Engineer: The surface this nanobody covers is a patch of helices and loops on a carrier domain-containing protein from Bacillales, with hydrophobic side chains bordered by acidic ones.

The target, possibly one domain of the full protein, is: MTTNMLIEEIKGALEEVLNTKEERPIGLETSLFEELHLDSTSVLELLMTLEDRIDGLEIDPDELEPEVFSTVGSLAEYIERQLVAV

The starting nanobody is: EVQLVESGGGLVQPGGSLTLSCAASGSLSELILEAWYRQAPGKKRELVAGILLRRMLEYMDSVKGRFTISRDNAKNSVYLQMNSLRAEDTAVYYCAAFLKPGSKRLQRYWGQGTLVTVSS

Predicted complex (target, then binder):
Amino acid sequence: MTTNMLIEEIKGALEEVLNTKEERPIGLETSLFEELHLDSTSVLELLMTLEDRIDGLEIDPDELEPEVFSTVGSLAEYIERQLVAV
Amino acid sequence: EVQLVESGGGLVQPGGSLTLSCAASGSLSELILEAWYRQAPGKKRELVAGILLRRMLEYMDSVKGRFTISRDNAKNSVYLQMNSLRAEDTAVYYCAAFLKPGSKRLQRYWGQGTLVTVSS
Repeated sequence: MTTNMLIEEIKGALEEVLNTKEERPIGLETSLFEELHLDSTSVLELLMTLEDRIDGLEIDPDELEPEVFSTVGSLAEYIERQLVAV
Repeated sequence: EVQLVESGGGLVQPGGSLTLSCAASGSLSELILEAWYRQAPGKKRELVAGILLRRMLEYMDSVKGRFTISRDNAKNSVYLQMNSLRAEDTAVYYCAAFLKPGSKRLQRYWGQGTLVTVSS
């Protein structure tokens, strides 16, 4: 999966979880908590949505740091590492 | 299997304080969120305070500075200290734990709820 394809999957998952169509551009530096107003309930739904959308992705909460959710970019980097390690 | 047992609800005057407790039985491996939710009559259940990924504390805006969530890992328990209580804090409060063990399915555990009434 290319990085651009992964970013599009993340955007799709965010729109599904937030139940809105975000009209502003979402880029690698977009803050999930401060700009998109993600809360802990949304994080739960985001994790499930990402595992459903991305084949081979298994997220282990005990190994996941909250800093992974700082931006779209940090989340994409985490997912890329998980997929390559397989 | 996890069971959550809540305590500490009751009747309190405005400006008063309560401490809610939630004891978990069973292993909380692969924990995503431990939280307190509340539901007032006619309203949807809403997140009051949470501990995300064992590390990040979150509070709804209206309780920030008044409520404190904390965890005692040795007792496998979560607490909600509620200070400066207001009438709008009246609700049934629910302890919740959300885990994602190796099954890839989210496991949701809820307490039975404890009533908090803030009234003169």

Analyst: Both the complexes and the binding outcomes drawn from them are computed, not measured. Numbering is sequential along each chain, with no antibody scheme. Each variant is compared with the reference, the best design so far.

Engineer: With L106Y in CDR3, is binding tightened or loosened?

Analyst: Tightened, the prediction says, and this becomes the reference. Leucine rests against target M48. Tyrosine lies across target L47 and M48 and hydrogen-bonds to their backbone and to E51. A ring with a polar tip plausibly suits this boundary between hydrophobic and charged surface.

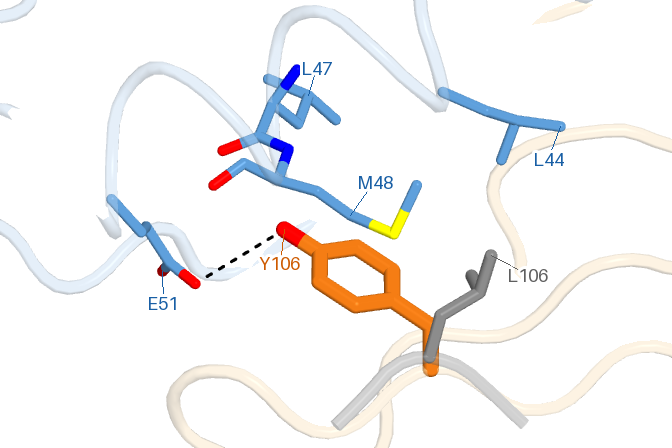
L106Y is shown with the old side chain gray, the new one orange, and target L44, L47, M48 and E51 blue. Dashes in these pictures mark polar contacts in a single prediction; the discussion ignores those that don't recur across predictions.

Engineer: Comment on whether L52P in CDR2 favours or disfavours binding.

Analyst: It strongly disfavours predicted binding. Leucine sits against target S40 and V43, whereas the proline variant cannot be placed reliably on the target. Proline restricts the backbone and lacks an amide hydrogen, so it may distort the loop.

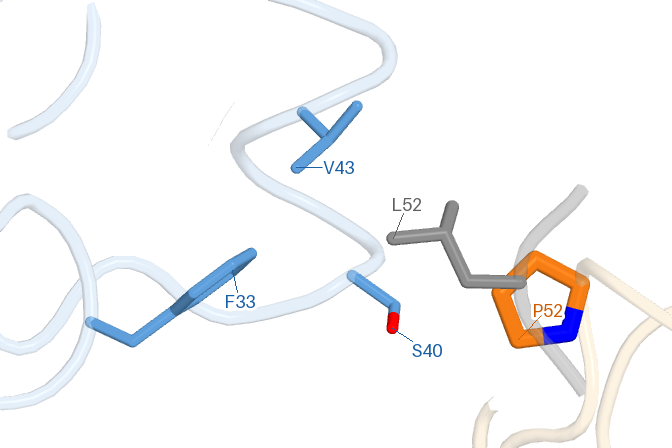
L52P is laid onto the reference pose beside target F33, S40 and V43.

Engineer: Is complex formation favoured or disfavoured by R108W in CDR3?

Analyst: Favoured in the model, so the change is kept. Arginine only grazes target M48, while tryptophan settles against target L44. Binder L33 and F98 also gain contact with target L44 and M48, respectively, although binder Y37 loses its hydrogen bond to target T41. An indole probably covers this hydrophobic helix better than a charged group does.

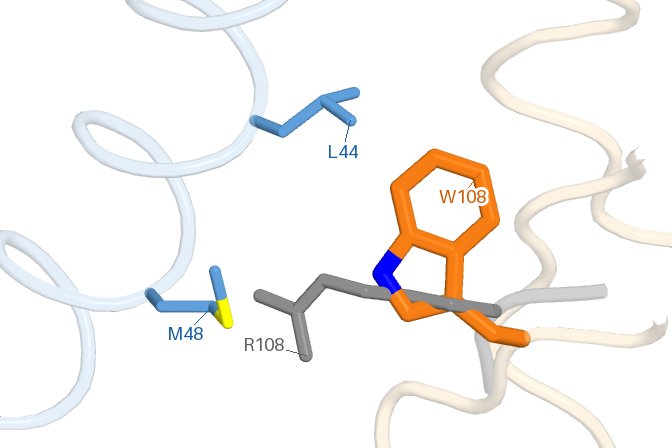
R108W appears with target L44 and M48.

Engineer: Does going back with Y106L tighten or loosen binding?

Analyst: It is predicted to loosen it greatly. Leucine touches target L47, M48, E51 and I59, with a backbone hydrogen bond to E51, but the ring and its hydroxyl are gone. Binder E30 also loses its backbone bond to target D62. Touching more residues apparently does not replace tyrosine's fit.

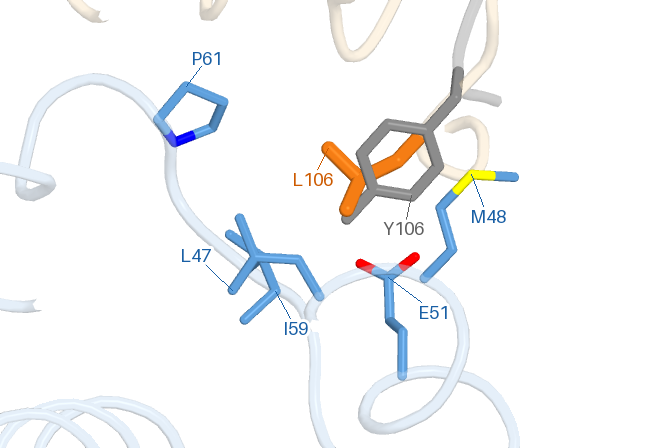
Y106L appears with target L47, M48, E51, I59 and P61.

Engineer: Does R54K in CDR2 favour or disfavour binding?

Analyst: It does neither in the prediction, so arginine stays. Its salt bridge to target D62 gives way to a glancing contact from lysine, which suggests that the bridge contributes little.

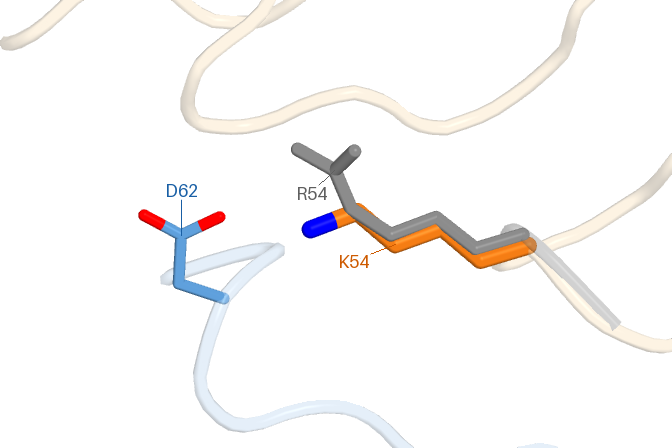
R54K appears with target D62.

Engineer: Is complex formation favoured or disfavoured by E30G/I32L/R55E, spanning CDR1 and CDR2?

Analyst: Favoured, as computed, and all three changes join the reference. Glycine removes a negative charge near target D60 and D62 while keeping the backbone hydrogen bond to D62, and binder S29 gains a bond to that same aspartate. Binder L32 retains isoleucine's contacts with target L44 and P61, but not L47. Binder E55 still leans on target P66, without arginine's salt bridge to target E67. Relief of repulsion at position 30 is a plausible explanation, but no change is isolated.

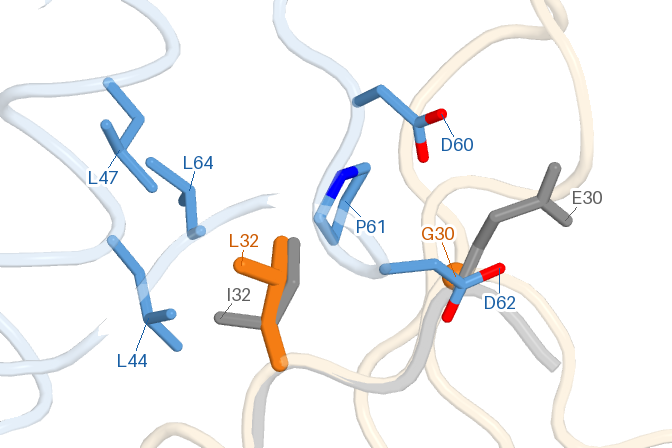
I32L and E30G appear with target L44, L47, D60, P61, D62 and L64.

Engineer: With Y106F, is binding tightened or loosened?

Analyst: Seemingly neither, going by the model, and tyrosine stays. Phenylalanine gives up the hydrogen bond to target E51 but still lies against M48 and E51, adding L47, I59 and P61. The ring seems to matter more than the hydroxyl.

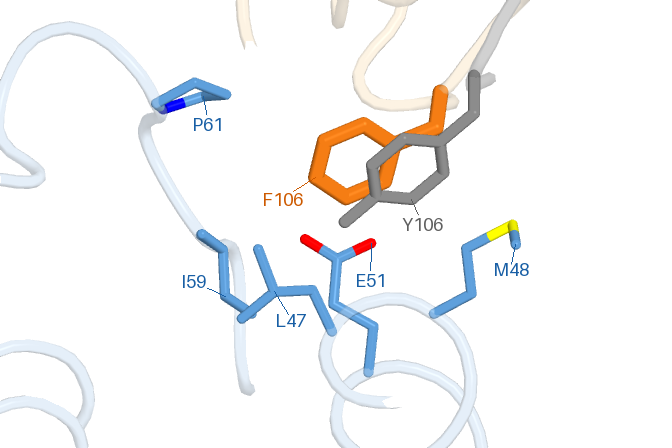
Y106F appears with target L47, M48, E51, I59 and P61.

Engineer: Comment on whether Y106N favours or disfavours binding.

Analyst: It disfavours predicted binding. Asparagine keeps target M48 but loses E51, and binder S29 and G30 lose their bonds to target D62. A small polar group seems unable to stand in for an aromatic surface.

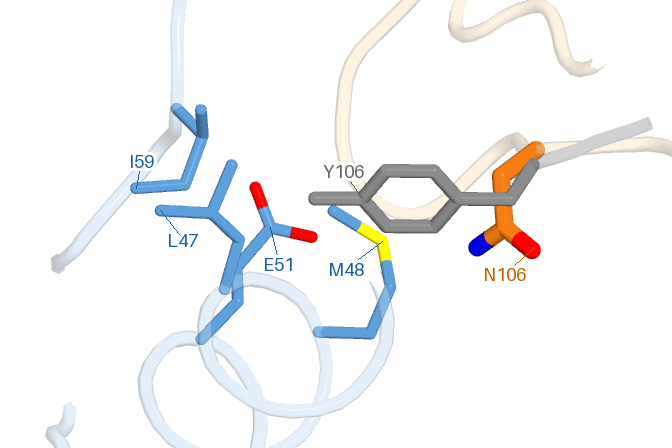
Y106N appears with target L47, M48, E51 and I59.

Engineer: Is complex formation favoured or disfavoured by G30A in CDR1?

Analyst: Strongly disfavoured in the model. Alanine touches target P61, but the hydrogen bonds from binder positions 29 and 30 to target D62 disappear, and binder K100 loses target I59 and P61. Glycine may permit a close approach or backbone shape that is harder for either alanine or glutamate.

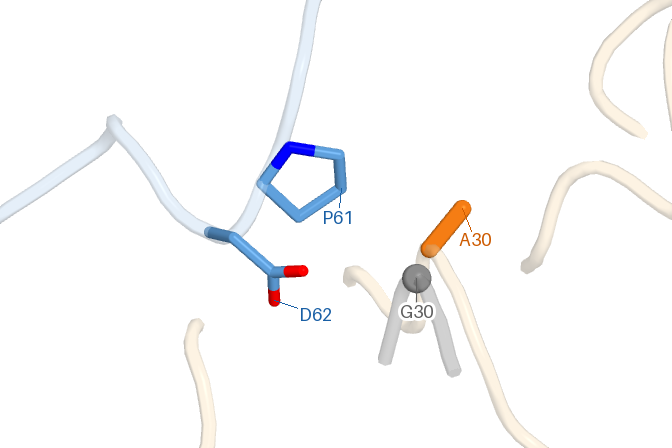
G30A appears with target P61 and D62.

Engineer: With L28Y, also in CDR1, is binding tightened or loosened?

Analyst: Much loosened, by prediction. Neither side chain makes lasting contact with the target, yet binder S29 and G30 lose their bonds to target D62, and binder K100 loses its salt bridge to target E51. The effect looks indirect, perhaps because leucine supports the loop's shape.

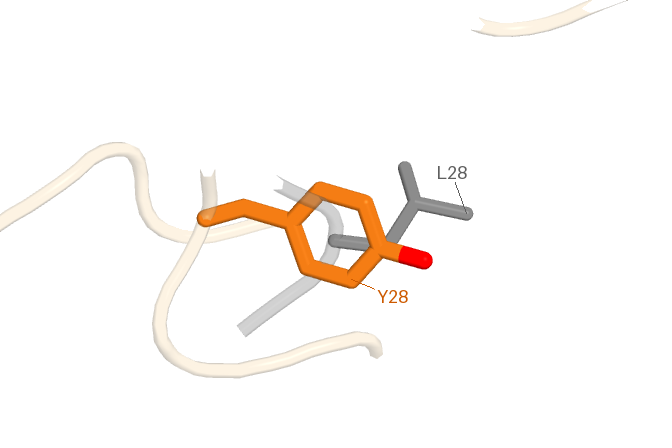
L28Y is shown with the old binder laid onto the new pose and no target residue close enough to draw.

Engineer: Does M56I in CDR2 favour or disfavour binding?

Analyst: It is expected to do neither, and methionine stays. Both side chains rest on target F33 and P66, so either hydrophobic shape seems adequate.

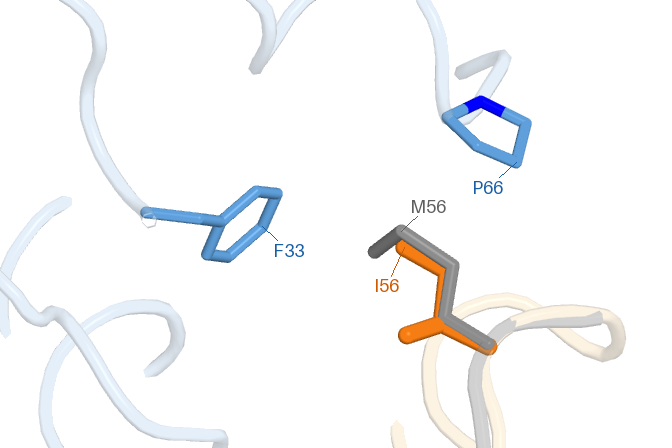
M56I appears with target F33 and P66.

Engineer: Is complex formation favoured or disfavoured by L31V/L33F/L53F, across CDR1 and CDR2?

Analyst: Heavily disfavoured, as modelled. Valine loses leucine's faint contact with target P61 and D62. Phenylalanine at binder position 33 reaches target S40 as well as L44, while the one at 53 keeps target L64 and F69 but loses P66. The CDR1 hydrogen bonds to target D62 also go. Added bulk may shift the loops, though no single change can be blamed.

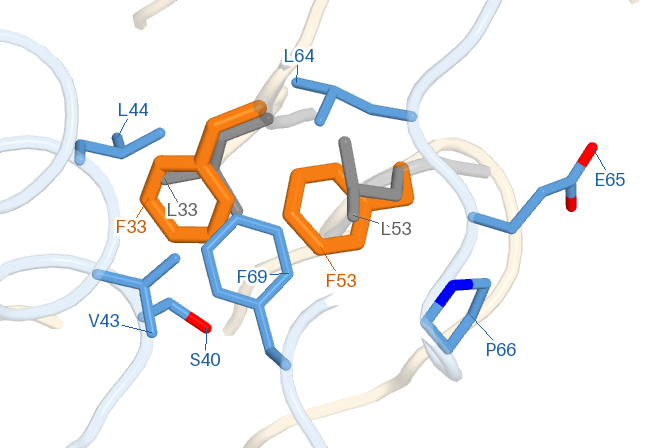
L53F and L33F appear with target S40, V43, L44, L64, E65, P66 and F69.

Engineer: With L53F alone, is binding tightened or loosened?

Analyst: Loosened in the prediction, though less than with the triple change. The ring keeps target L64 and F69 and trades P66 for V43 and L47, while binder W108 comes away from target L44. Leucine probably fits here without disturbing packing elsewhere.

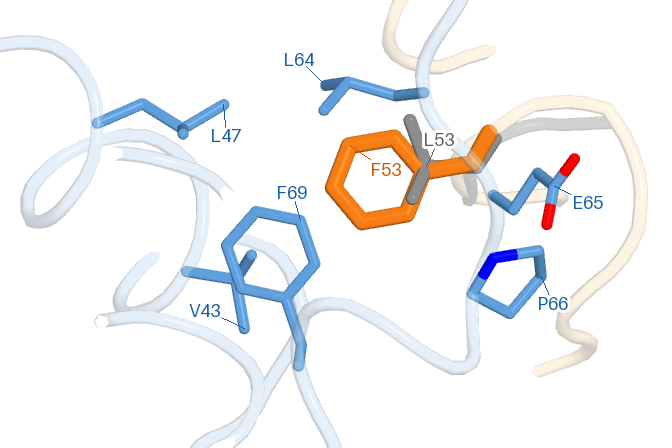
L53F appears with target V43, L47, L64, E65, P66 and F69.

Engineer: Comment on whether L32H in CDR1 favours or disfavours binding.

Analyst: It sharply disfavours computed binding. Leucine lies against target L44 and P61, while histidine yields no trustworthy arrangement of the complex. Burying a polar ring on that nonpolar surface may be costly.

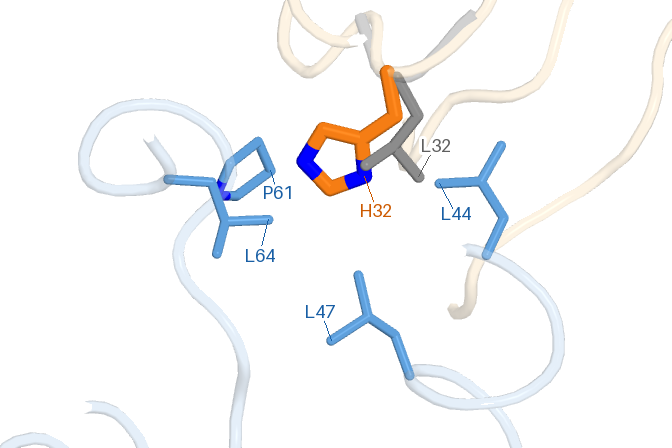
L32H appears with target L44, L47, P61 and L64.

Engineer: Is complex formation favoured or disfavoured by L32F?

Analyst: Strongly disfavoured, the model says. Phenylalanine keeps target L44 and P61 and adds L47, while binder E55 comes near the like-charged target E67. These contacts hardly explain so large a drop. Taken with histidine, the result suggests that this position has little tolerance for rings.

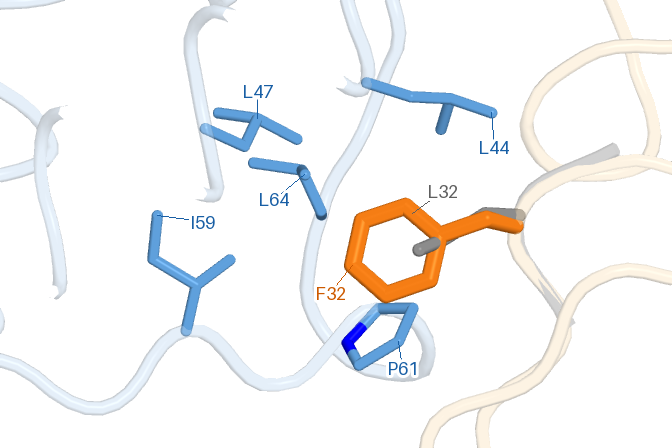
L32F appears with target L44, L47, I59, P61 and L64.

Engineer: With L31V/L53F/M56I, is binding tightened or loosened?

Analyst: Greatly loosened, by prediction. Binder position 31 still only brushes target P61 and D62, and isoleucine keeps target F33 and P66. Phenylalanine again trades target P66 for V43 and L47, and binder W108 loses target L44. The contacts resemble those of L53F alone, leaving the extra loss unexplained. L31V is a suspect, as both triples containing it fare badly, but it is not tested alone.

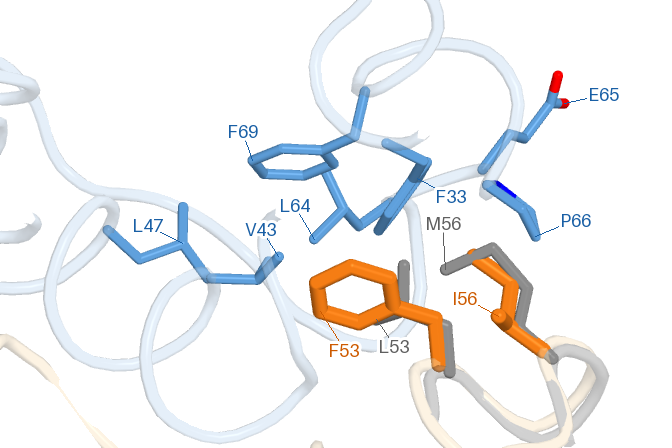
L53F and M56I appear with target F33, V43, L47, L64, E65, P66 and F69.

Engineer: Which design comes out best overall?

Analyst: The one carrying E30G/I32L/R55E/L106Y/R108W. Its predicted binding is far better than that of the starting nanobody, with moderate confidence in the modelled interface.

Its sequence is: EVQLVESGGGLVQPGGSLTLSCAASGSLSGLLLEAWYRQAPGKKRELVAGILLREMLEYMDSVKGRFTISRDNAKNSVYLQMNSLRAEDTAVYYCAAFLKPGSKRYQWYWGQGTLVTVSS

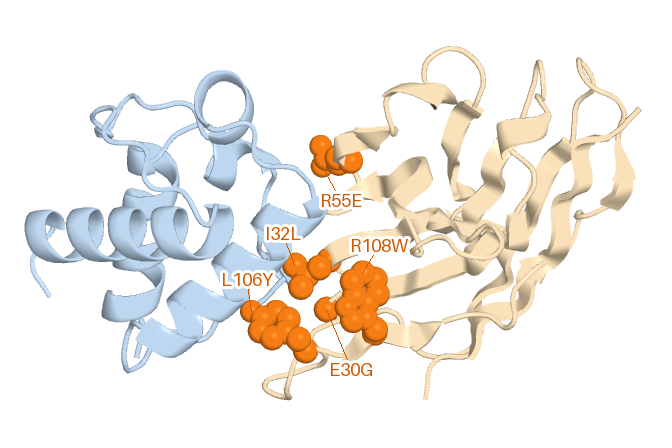
The whole final complex shows the target in pale blue, the binder in pale orange and the side chains that differ from the start as orange spheres.

Engineer: What does this target want from a binder?

Analyst: The predictions favour aromatic cover from CDR3 over the target helix bearing L44, M48 and E51: tyrosine or phenylalanine at binder position 106, and tryptophan at 108. They favour leucine at binder positions 32, 52 and 53, which meet the target at L44 and P61, at S40 and V43, and at L64, P66 and F69, respectively. Beside the target's acidic D60 and D62, they prefer glycine at binder position 30, with hydrogen bonds from CDR1 to D62.

Binder position 54 accepts arginine or lysine, and 56 methionine or isoleucine. Binder E58, F98 and K100 also make contacts, but no variant tests them.

The predictions argue against rings at binder positions 32 and 53, proline at 52, alanine at 30, and leucine or asparagine at 106. They also favour keeping binder L28 over tyrosine, even though it has no steady contact with the target.